# Side-chain replacements in a nanobody against a YchJ family protein

The target is a YchJ family metal-binding protein from an unclassified Thiomicrorhabdus.

Target sequence: MIDEQECDCGSGKSFTECCGPILAGKKVAESAEALMRSRYCAFKRKNESYLLASWANETRPESIEFTPDLEWVKLQINGRKMGRKKDSEGWVTFVAHYRMGQSGLTGYLHEKSYFRKEADGLWRYVDGEVKSS

Starting nanobody, numbered sequentially like the target: EVQLQASGGGLVQAGGSLRLSCAASGSISSDDPVAWYRQSPGKERELVAKSDDDKTYYADSVKGRFTISNDAAKNTVDLQMNSLKPEDTAVYYCNAVVLLNSRGVRSLKLVWGQGTQVTVSS

In silico complex, binder last:
Amino acid sequence: MIDEQECDCGSGKSFTECCGPILAGKKVAESAEALMRSRYCAFKRKNESYLLASWANETRPESIEFTPDLEWVKLQINGRKMGRKKDSEGWVTFVAHYRMGQSGLTGYLHEKSYFRKEADGLWRYVDGEVKSS
Amino acid sequence: EVQLQASGGGLVQAGGSLRLSCAASGSISSDDPVAWYRQSPGKERELVAKSDDDKTYYADSVKGRFTISNDAAKNTVDLQMNSLKPEDTAVYYCNAVVLLNSRGVRSLKLVWGQGTQVTVSS
């Protein structure tokens, strides 16, 4: 049996069975959660083009400035509202854990993200509400 | 732009106490990762204490003498230093990981500030 690296998104699936094909453009994310997981992996990999392509046009930044010293280490999905294959919008609440390499400081980002399935049938990130703490 | 400033340093006799404060021009919440460091001339910067991921850490050289705490009323992270020794003489400074928001674009940044001198005399 060939060992495959587990997907960084924490789904329990291998990267090649989870976010890998989505990042490579071989599959589309079929739910808001799948898009959220793929975008987490893209942030970890500093994949700007995927992040911008999966961002809704009206909220998309011109570019993404990645923090060089930051490593994302764990994603936890805490809640979902809609966002299934047949829905047209959805919300995903998550906690993403990080480590700052130089200082060794660790922390987490808690966000409720809003996603929309657009007219082309693709899920896109719209915006989110970050909880302090 | 968030900037940090450590304060509360000074000259104190061995056995004495000082309380340092780390303040930000923006907000630092009790959950933001924060660390205290010190550096003596000619030596590498060393981690003294940190509060992150809902846990605290203290260097062995200060454990039991120093206490890190958050002061929500003042929006500071403090370092209480008791039973000070000449070996604690150093410039002390803090850093924090802060969340910056600008029109929906968010980033996490490690911010350092100017330090405060602590001198412990024999």
């Amino acid at each position: 049996m060939i060992d495959e690296q587990e997907c960084d998104c924490g789904s329990g699936k291998s990267f090649t069975e989870c976010c890998g094909p989505i990042l490579a453009g071989k599959k589309v994310a079929e739910s808001a959660e799948a898009l959220m997981r793929s975008r987490y992996c893209a942030f970890k990999r500093k994949n700007e083009s995927y992040l911008l392509a999966s961002w809704a046009n009206e909220t998309r930044p011109e570019s993404i400035e990645f923090t060089p010293d930051l490593e994302w280490v764990k994603l936890q999905i805490n809640g979902r509202k809609m966002g299934r294959k047949k829905d047209s919008e959805g919300w995903v609440t998550f906690v993403a854990h990080y480590r700052m390499g130089q200082s060794g400081l660790t922390g987490y980002l808690h966000e409720k993200s809003y996603f929309r399935k657009e007219a082309d049938g693709l899920w896109r990130y719209v915006d989110g509400e970050v909880k302090s703490s | 732009e968030v900037q940090l400033q450590a304060s509360g340093g000074g000259l104190v006799q061995a056995g004495g106490s000082l309380r340092l404060s780390c303040a930000a021009s923006g907000s630092i919440s009790s959950d933001d990762p924060v660390a205290w460091y010190r550096q003596s001339p000619g030596k590498e910067r060393e981690l003294v204490a940190k509060s992150d991921d809902d846990k605290t850490y203290y260097a062995d050289s200060v454990k039991g003498r120093f206490t890190i705490s958050n002061d929500a009323a003042k929006n500071t992270v403090d370092l209480q230093m008791n039973s000070l020794k000449p070996e604690d003489t150093a410039v002390y400074y803090c850093n924090a990981v802060v969340l910056l928001n600008s029109r929906g674009v968010r980033s996490l940044k490690l911010v350092w500030g100017q330090g405060t001198q602590v001198t412990v005399s024999s």

All structures are models, and every effect on binding described here is computed rather than measured.

## Design 1

Replacing three nanobody residues, D52V, R106Q and K109F, is expected to reduce affinity sharply. Originally, Asp52 in CDR2 hydrogen-bonds to target Thr106, while Arg106 and Lys109 in CDR3 form salt bridges with target Glu111 and Glu65, respectively. The replacements remove these charges, and no reliable binding mode emerges.

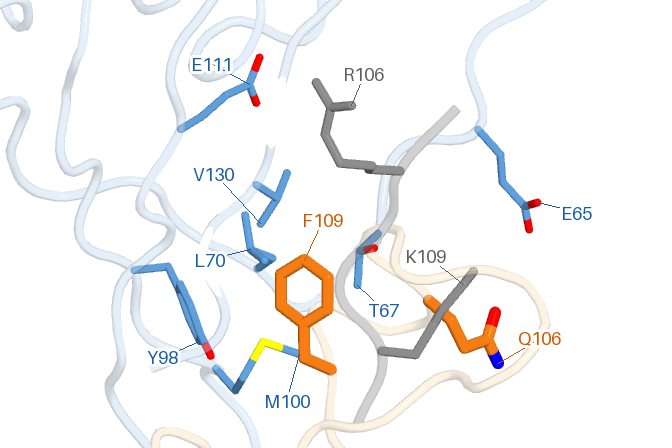
R106Q and K109F overlaid on the starting pose near target Glu65 and Glu111, with old side chains gray, new ones orange and target residues blue. These views use one predicted model apiece and draw its polar contacts as dashes; the discussion ignores those that don't recur across predictions.

## Design 2

With only D52V and R106Q, the design again ranks far lower. Its pose is uncertain even with Lys109 retained. Valine cannot reproduce the side-chain hydrogen bonding of Asp52, a plausible cause, although R106Q may contribute.

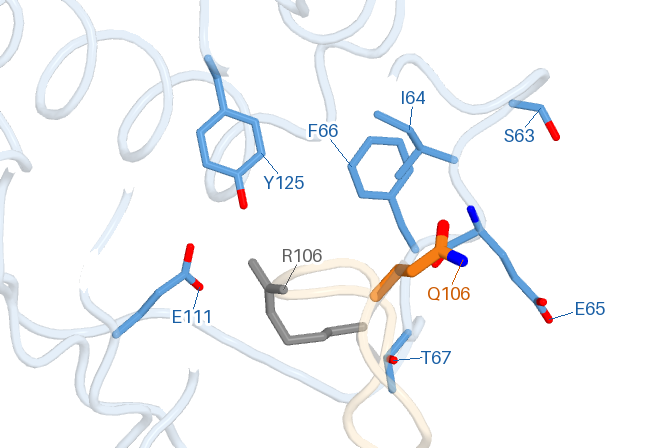
R106Q overlaid on the starting pose near target Glu111 and Tyr125.

## Design 3

D52E with L110Y gives much lower predicted affinity. The nanobody cannot be placed reliably. Glutamate keeps the charge but may be too long to fit against target Thr106, while tyrosine adds bulk where CDR3 Leu110 meets target Ser103.

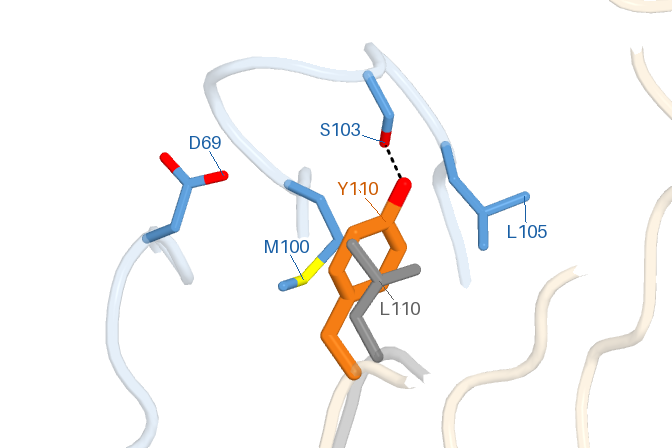
L110Y near target Met100, Ser103 and Leu105.

## Design 4

Pairing K50M with L110Y also ranks far lower, without a dependable pose. CDR2 Lys50 lies against target Leu105, and methionine keeps a long side chain but drops the charge. The shared Tyr110 is a suspect, though it is never tested alone.

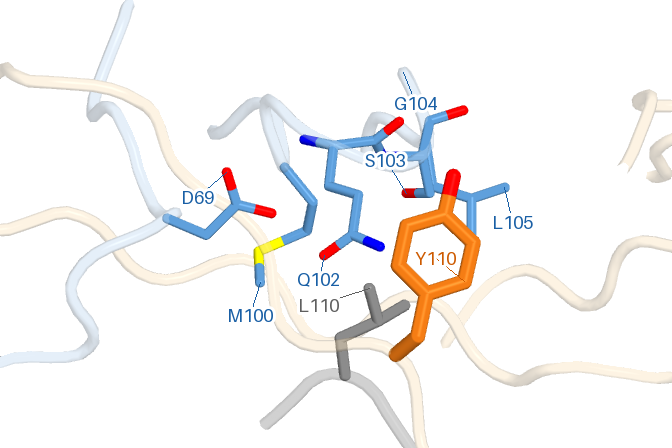
L110Y overlaid on the starting pose near target Met100 and Ser103.

## Design 5

P33S and D52Y are expected to reduce affinity greatly. The docking becomes uncertain. Serine gives up the rigid CDR1 ring that rests on target Tyr98, Leu105 and Thr106. Every design lacking Asp52 fares badly, suggesting that this site needs a short polar side chain.

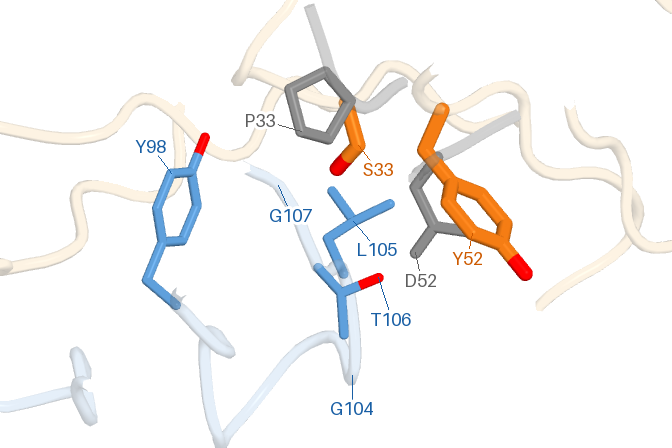
P33S and D52Y overlaid on the starting pose near target Tyr98, Leu105 and Thr106.

## Design 6

Predicted affinity is lower with K50S, V105I and R106H. The nanobody shifts, although Ser50 still touches target Leu105. Its residue 105 leaves target Pro61 for Phe43, Trp72 and Leu109, and His106 trades the salt bridge for target Phe43 and Trp55. CDR2 meanwhile loses hydrogen bonds to target Thr106, which may outweigh the new packing.

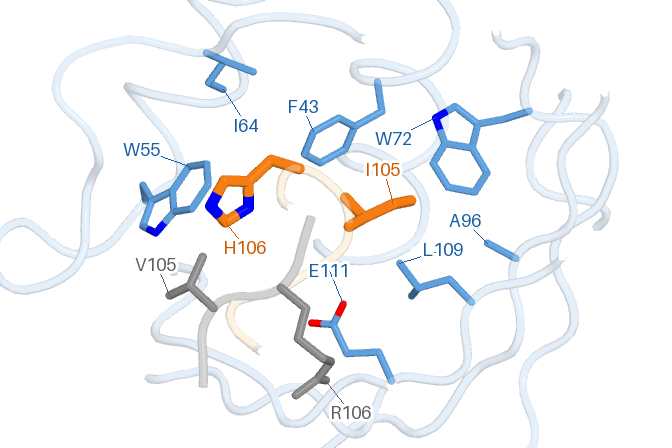
V105I and R106H near target Phe43, Trp55 and Trp72, with the old nanobody overlaid on the new pose.

## Design 7

D32N with R106V ranks higher and becomes the current lead. Val106 keeps its contact with target Val130 but loses the bonds to Glu111 and Tyr125, so the salt bridge appears dispensable. Nanobody Leu108 and Leu110 gain packing against target Leu109 and Met100, respectively. CDR1 residue 32 makes no persistent contact before or after, and either replacement could be responsible.

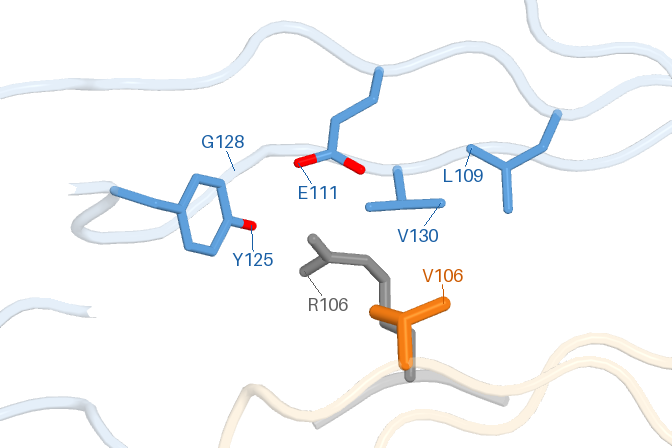
R106V near target Glu111, Tyr125 and Val130.

## Design 8

Adding L99V and V106L makes predicted affinity much lower. In CDR3, the shorter Val99 keeps target Val130 and Ser132 but loses Lys131. Leu106 abandons target Val130 for Phe43, Trp72 and Phe94, and nanobody Val105 leaves target Pro61. This rearrangement may cost more than the hydrophobic contacts return.

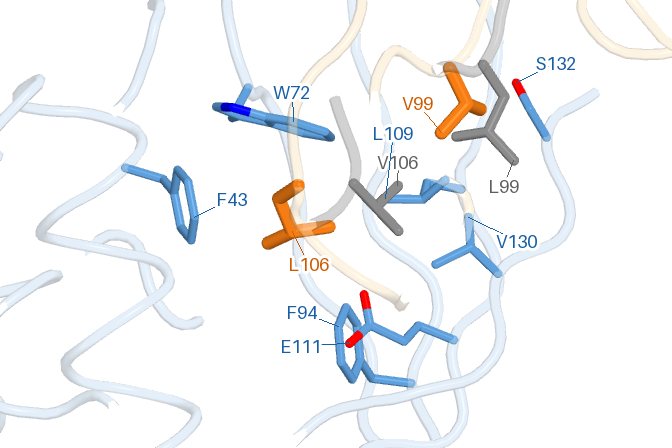
L99V and V106L near target Phe43, Trp72 and Val130, with the old nanobody overlaid on the new pose.

## Design 9

The K50R and L99Q design ranks far below the current lead. No convincing complex forms in the model. Arginine may disturb the hydrogen bond from Lys50 to the target Gly104 backbone, and glutamine puts a polar amide where leucine covers target Val130.

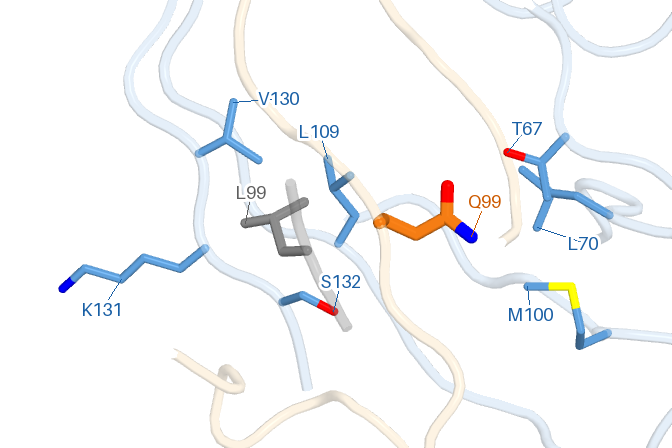
L99Q overlaid on the lead's pose near target Val130, Lys131 and Ser132.

## Design 10

Together, V34T, L99K and L108F are expected to reduce affinity. The pose moves, Thr34 in CDR1 loses a marginal contact with target Leu105, and Lys99 disengages from the target's last strand. Phe108 keeps its backbone bond to target Thr67 and packing against Trp72 and Leu109, but loses Leu70 and Tyr98. Leucine seems to fit both CDR3 sites better.

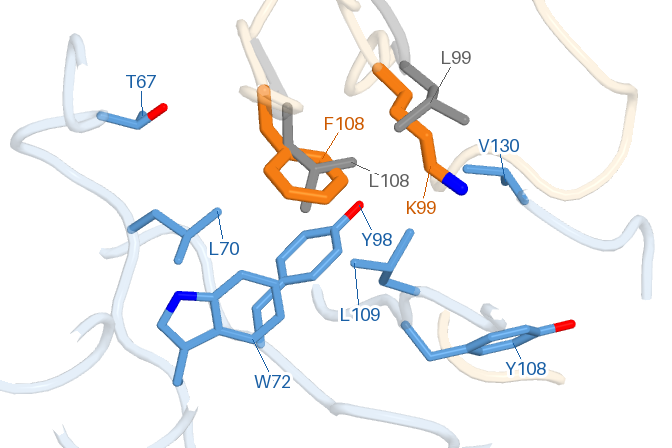
L99K and L108F near target Leu70, Trp72, Tyr98 and Val130.

## Design 11

N95F with L108K leaves predicted affinity far lower. The binding geometry is unresolved. Lysine brings a charge to the hydrophobic patch around target Trp72, probably a poor match, while phenylalanine enlarges a residue at the base of CDR3 that only grazes target Ser103 and Leu105.

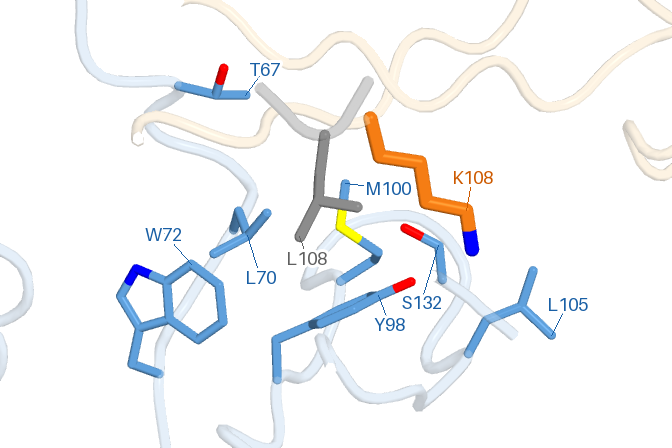
L108K near target Leu70, Trp72 and Tyr98.

## Design 12

D31L and V97F together rank much lower, with no trustworthy pose. Leucine replaces the CDR1 aspartate beside target Ser133. CDR3 Val97 sits among target Tyr98, Met100 and Leu105, where an aromatic ring may lack room.

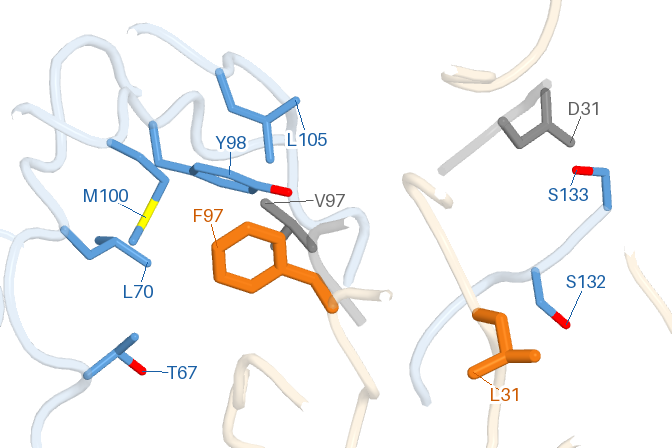
D31L and V97F near target Tyr98, Met100, Leu105 and Ser133.

## Design 13

The replacements D53S and S107V are expected to enhance affinity, and this design becomes the current lead. Ser53 in CDR2 preserves backbone pairing with target Thr106, adds hydrogen bonds to Thr106 and Gly107, and touches Tyr108. A small hydroxyl seems well suited to this strand. CDR3 residue 107, previously free, now brushes target Glu65 and Thr67.

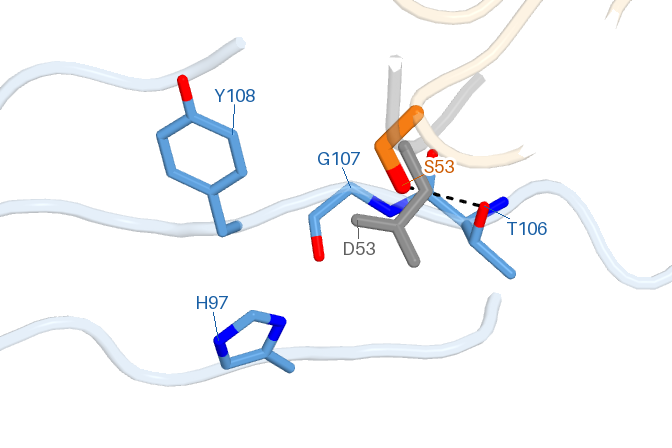
D53S near target Thr106, Gly107 and Tyr108.

## Design 14

With S53Q, V106W and K109Y, predicted affinity is much lower. Gln53 reaches target His97 but loses backbone pairing with Thr106. Trp106 leaves target Val130 for the aromatic cluster around Phe43, and Tyr109 exchanges the salt bridge with target Glu65 for a hydrogen bond. Nanobody Tyr37 and Lys50 also release target Ser103, so the new contacts may come at the expense of established ones.

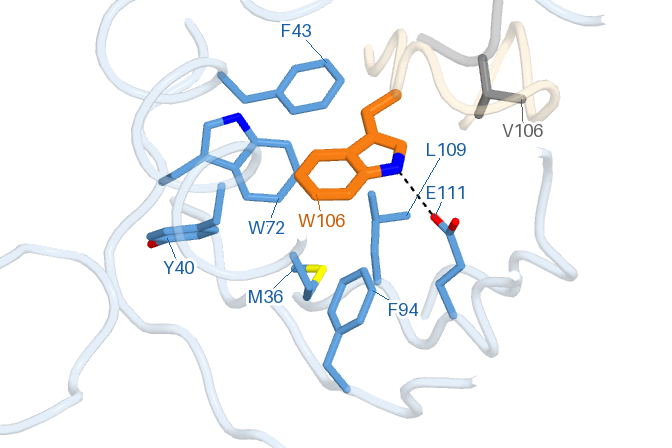
V106W near target Tyr40, Phe43, Trp72 and Phe94, with the old nanobody overlaid on the new pose.

## Design 15

Restoring two starting residues through S53D and V106R leaves predicted affinity essentially unchanged. Asp53 retains only backbone pairing with target Thr106, while Arg106 regains target Glu111 and Tyr125. These effects may cancel, or the remaining D32N and S107V may explain much of the earlier gains. The current lead stands.

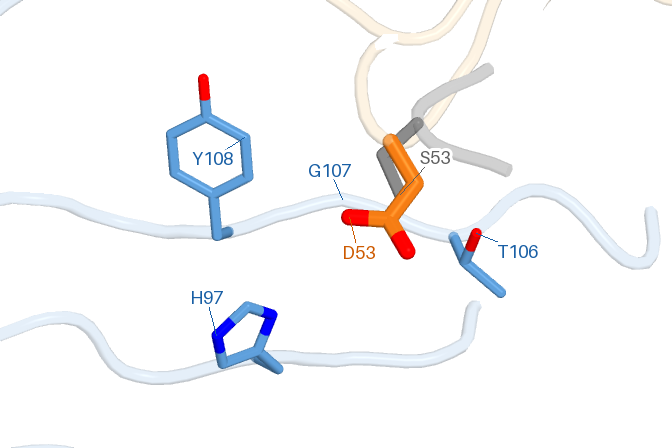
S53D near target Thr106, Gly107 and Tyr108.

## Design 16

Combining K55G, L100E and V106N ranks higher, and all three are carried forward. Asn106 touches target Val130 just as valine does. Neither residue 55 in CDR2 nor residue 100 in CDR3 holds a lasting contact before or after, so the contacts do not explain the gain.

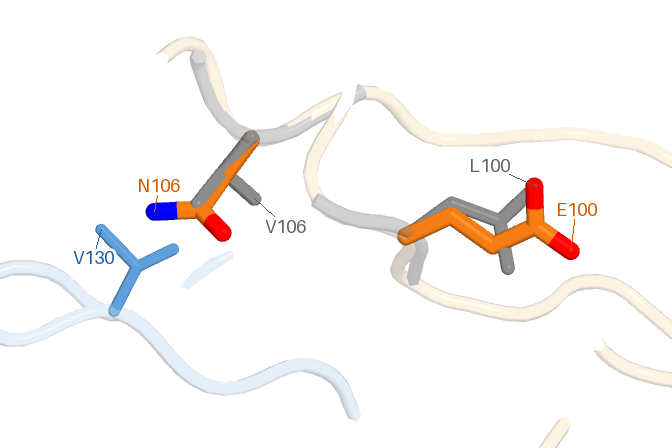
V106N and L100E, shown with target Val130.

## Design 17

P33M with D54Y is expected to reduce affinity substantially. Met33 leaves target Leu105 for Tyr98, Thr106, Gly107 and Ser133. In CDR2, Tyr54 bonds to target His97 and Gly107 but loses its backbone bond to Thr106. Nanobody Tyr37 and Lys50 again release target Ser103, suggesting that the added bulk unsettles the existing fit.

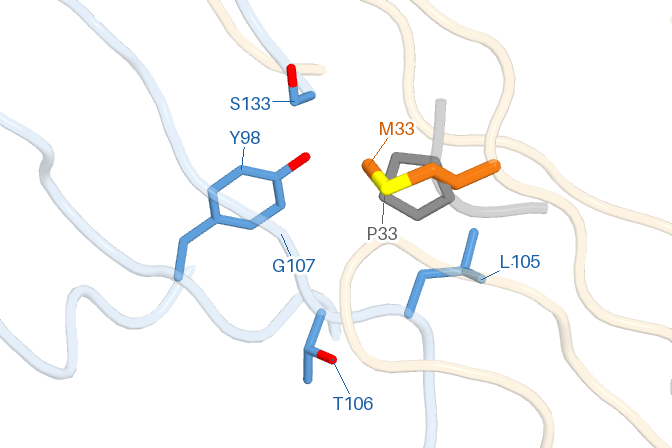
P33M near target Tyr98, Leu105, Thr106 and Ser133.

## What the predictions favor

Design 16 is the best overall. It carries D32N, D53S, K55G, L100E, R106N and S107V, has a confidently modelled interface and ranks far above the starting nanobody.

Final sequence: EVQLQASGGGLVQAGGSLRLSCAASGSISSDNPVAWYRQSPGKERELVAKSDSDGTYYADSVKGRFTISNDAAKNTVDLQMNSLKPEDTAVYYCNAVVLENSRGVNVLKLVWGQGTQVTVSS

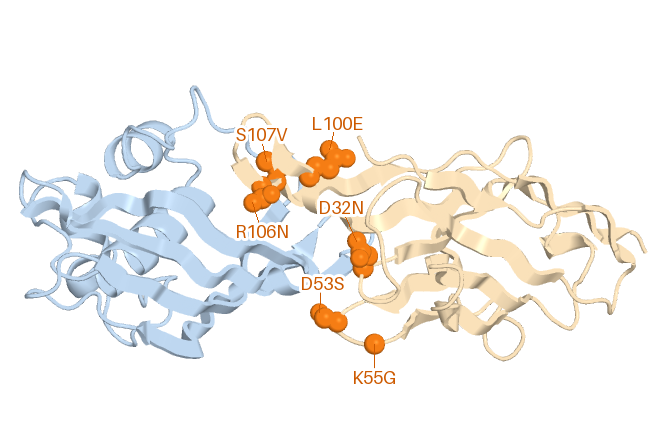
The final complex, with the target pale blue, the nanobody pale orange and side chains that differ from the start shown as orange spheres.

Because every design combines replacements, individual preferences remain inferences. The predictions favor short polar residues at nanobody positions 52 to 54, particularly Asp52, hydrogen-bonded along the target strand at Thr106. Nanobody Tyr37 and Lys50 hold the adjacent target loop at Ser103.

Compact nonpolar side chains supply the packing. Nanobody Pro33, Ala35 and Val97 cover target Leu105, Leu99 meets target Val130, Leu108 lies against target Trp72, Tyr98 and Leu109, and Leu110 touches target Met100. Nanobody Lys109 complements target Glu65.

Nanobody position 106 accepts valine, asparagine or arginine, each of which stays against target Val130. Designs with histidine, leucine or tryptophan there reach toward target Phe43 and rank lower. The predictions also argue against charge at nanobody positions 99 and 108, and against extra bulk that gains contacts while disturbing the hydrogen bonds around target Ser103 and Thr106.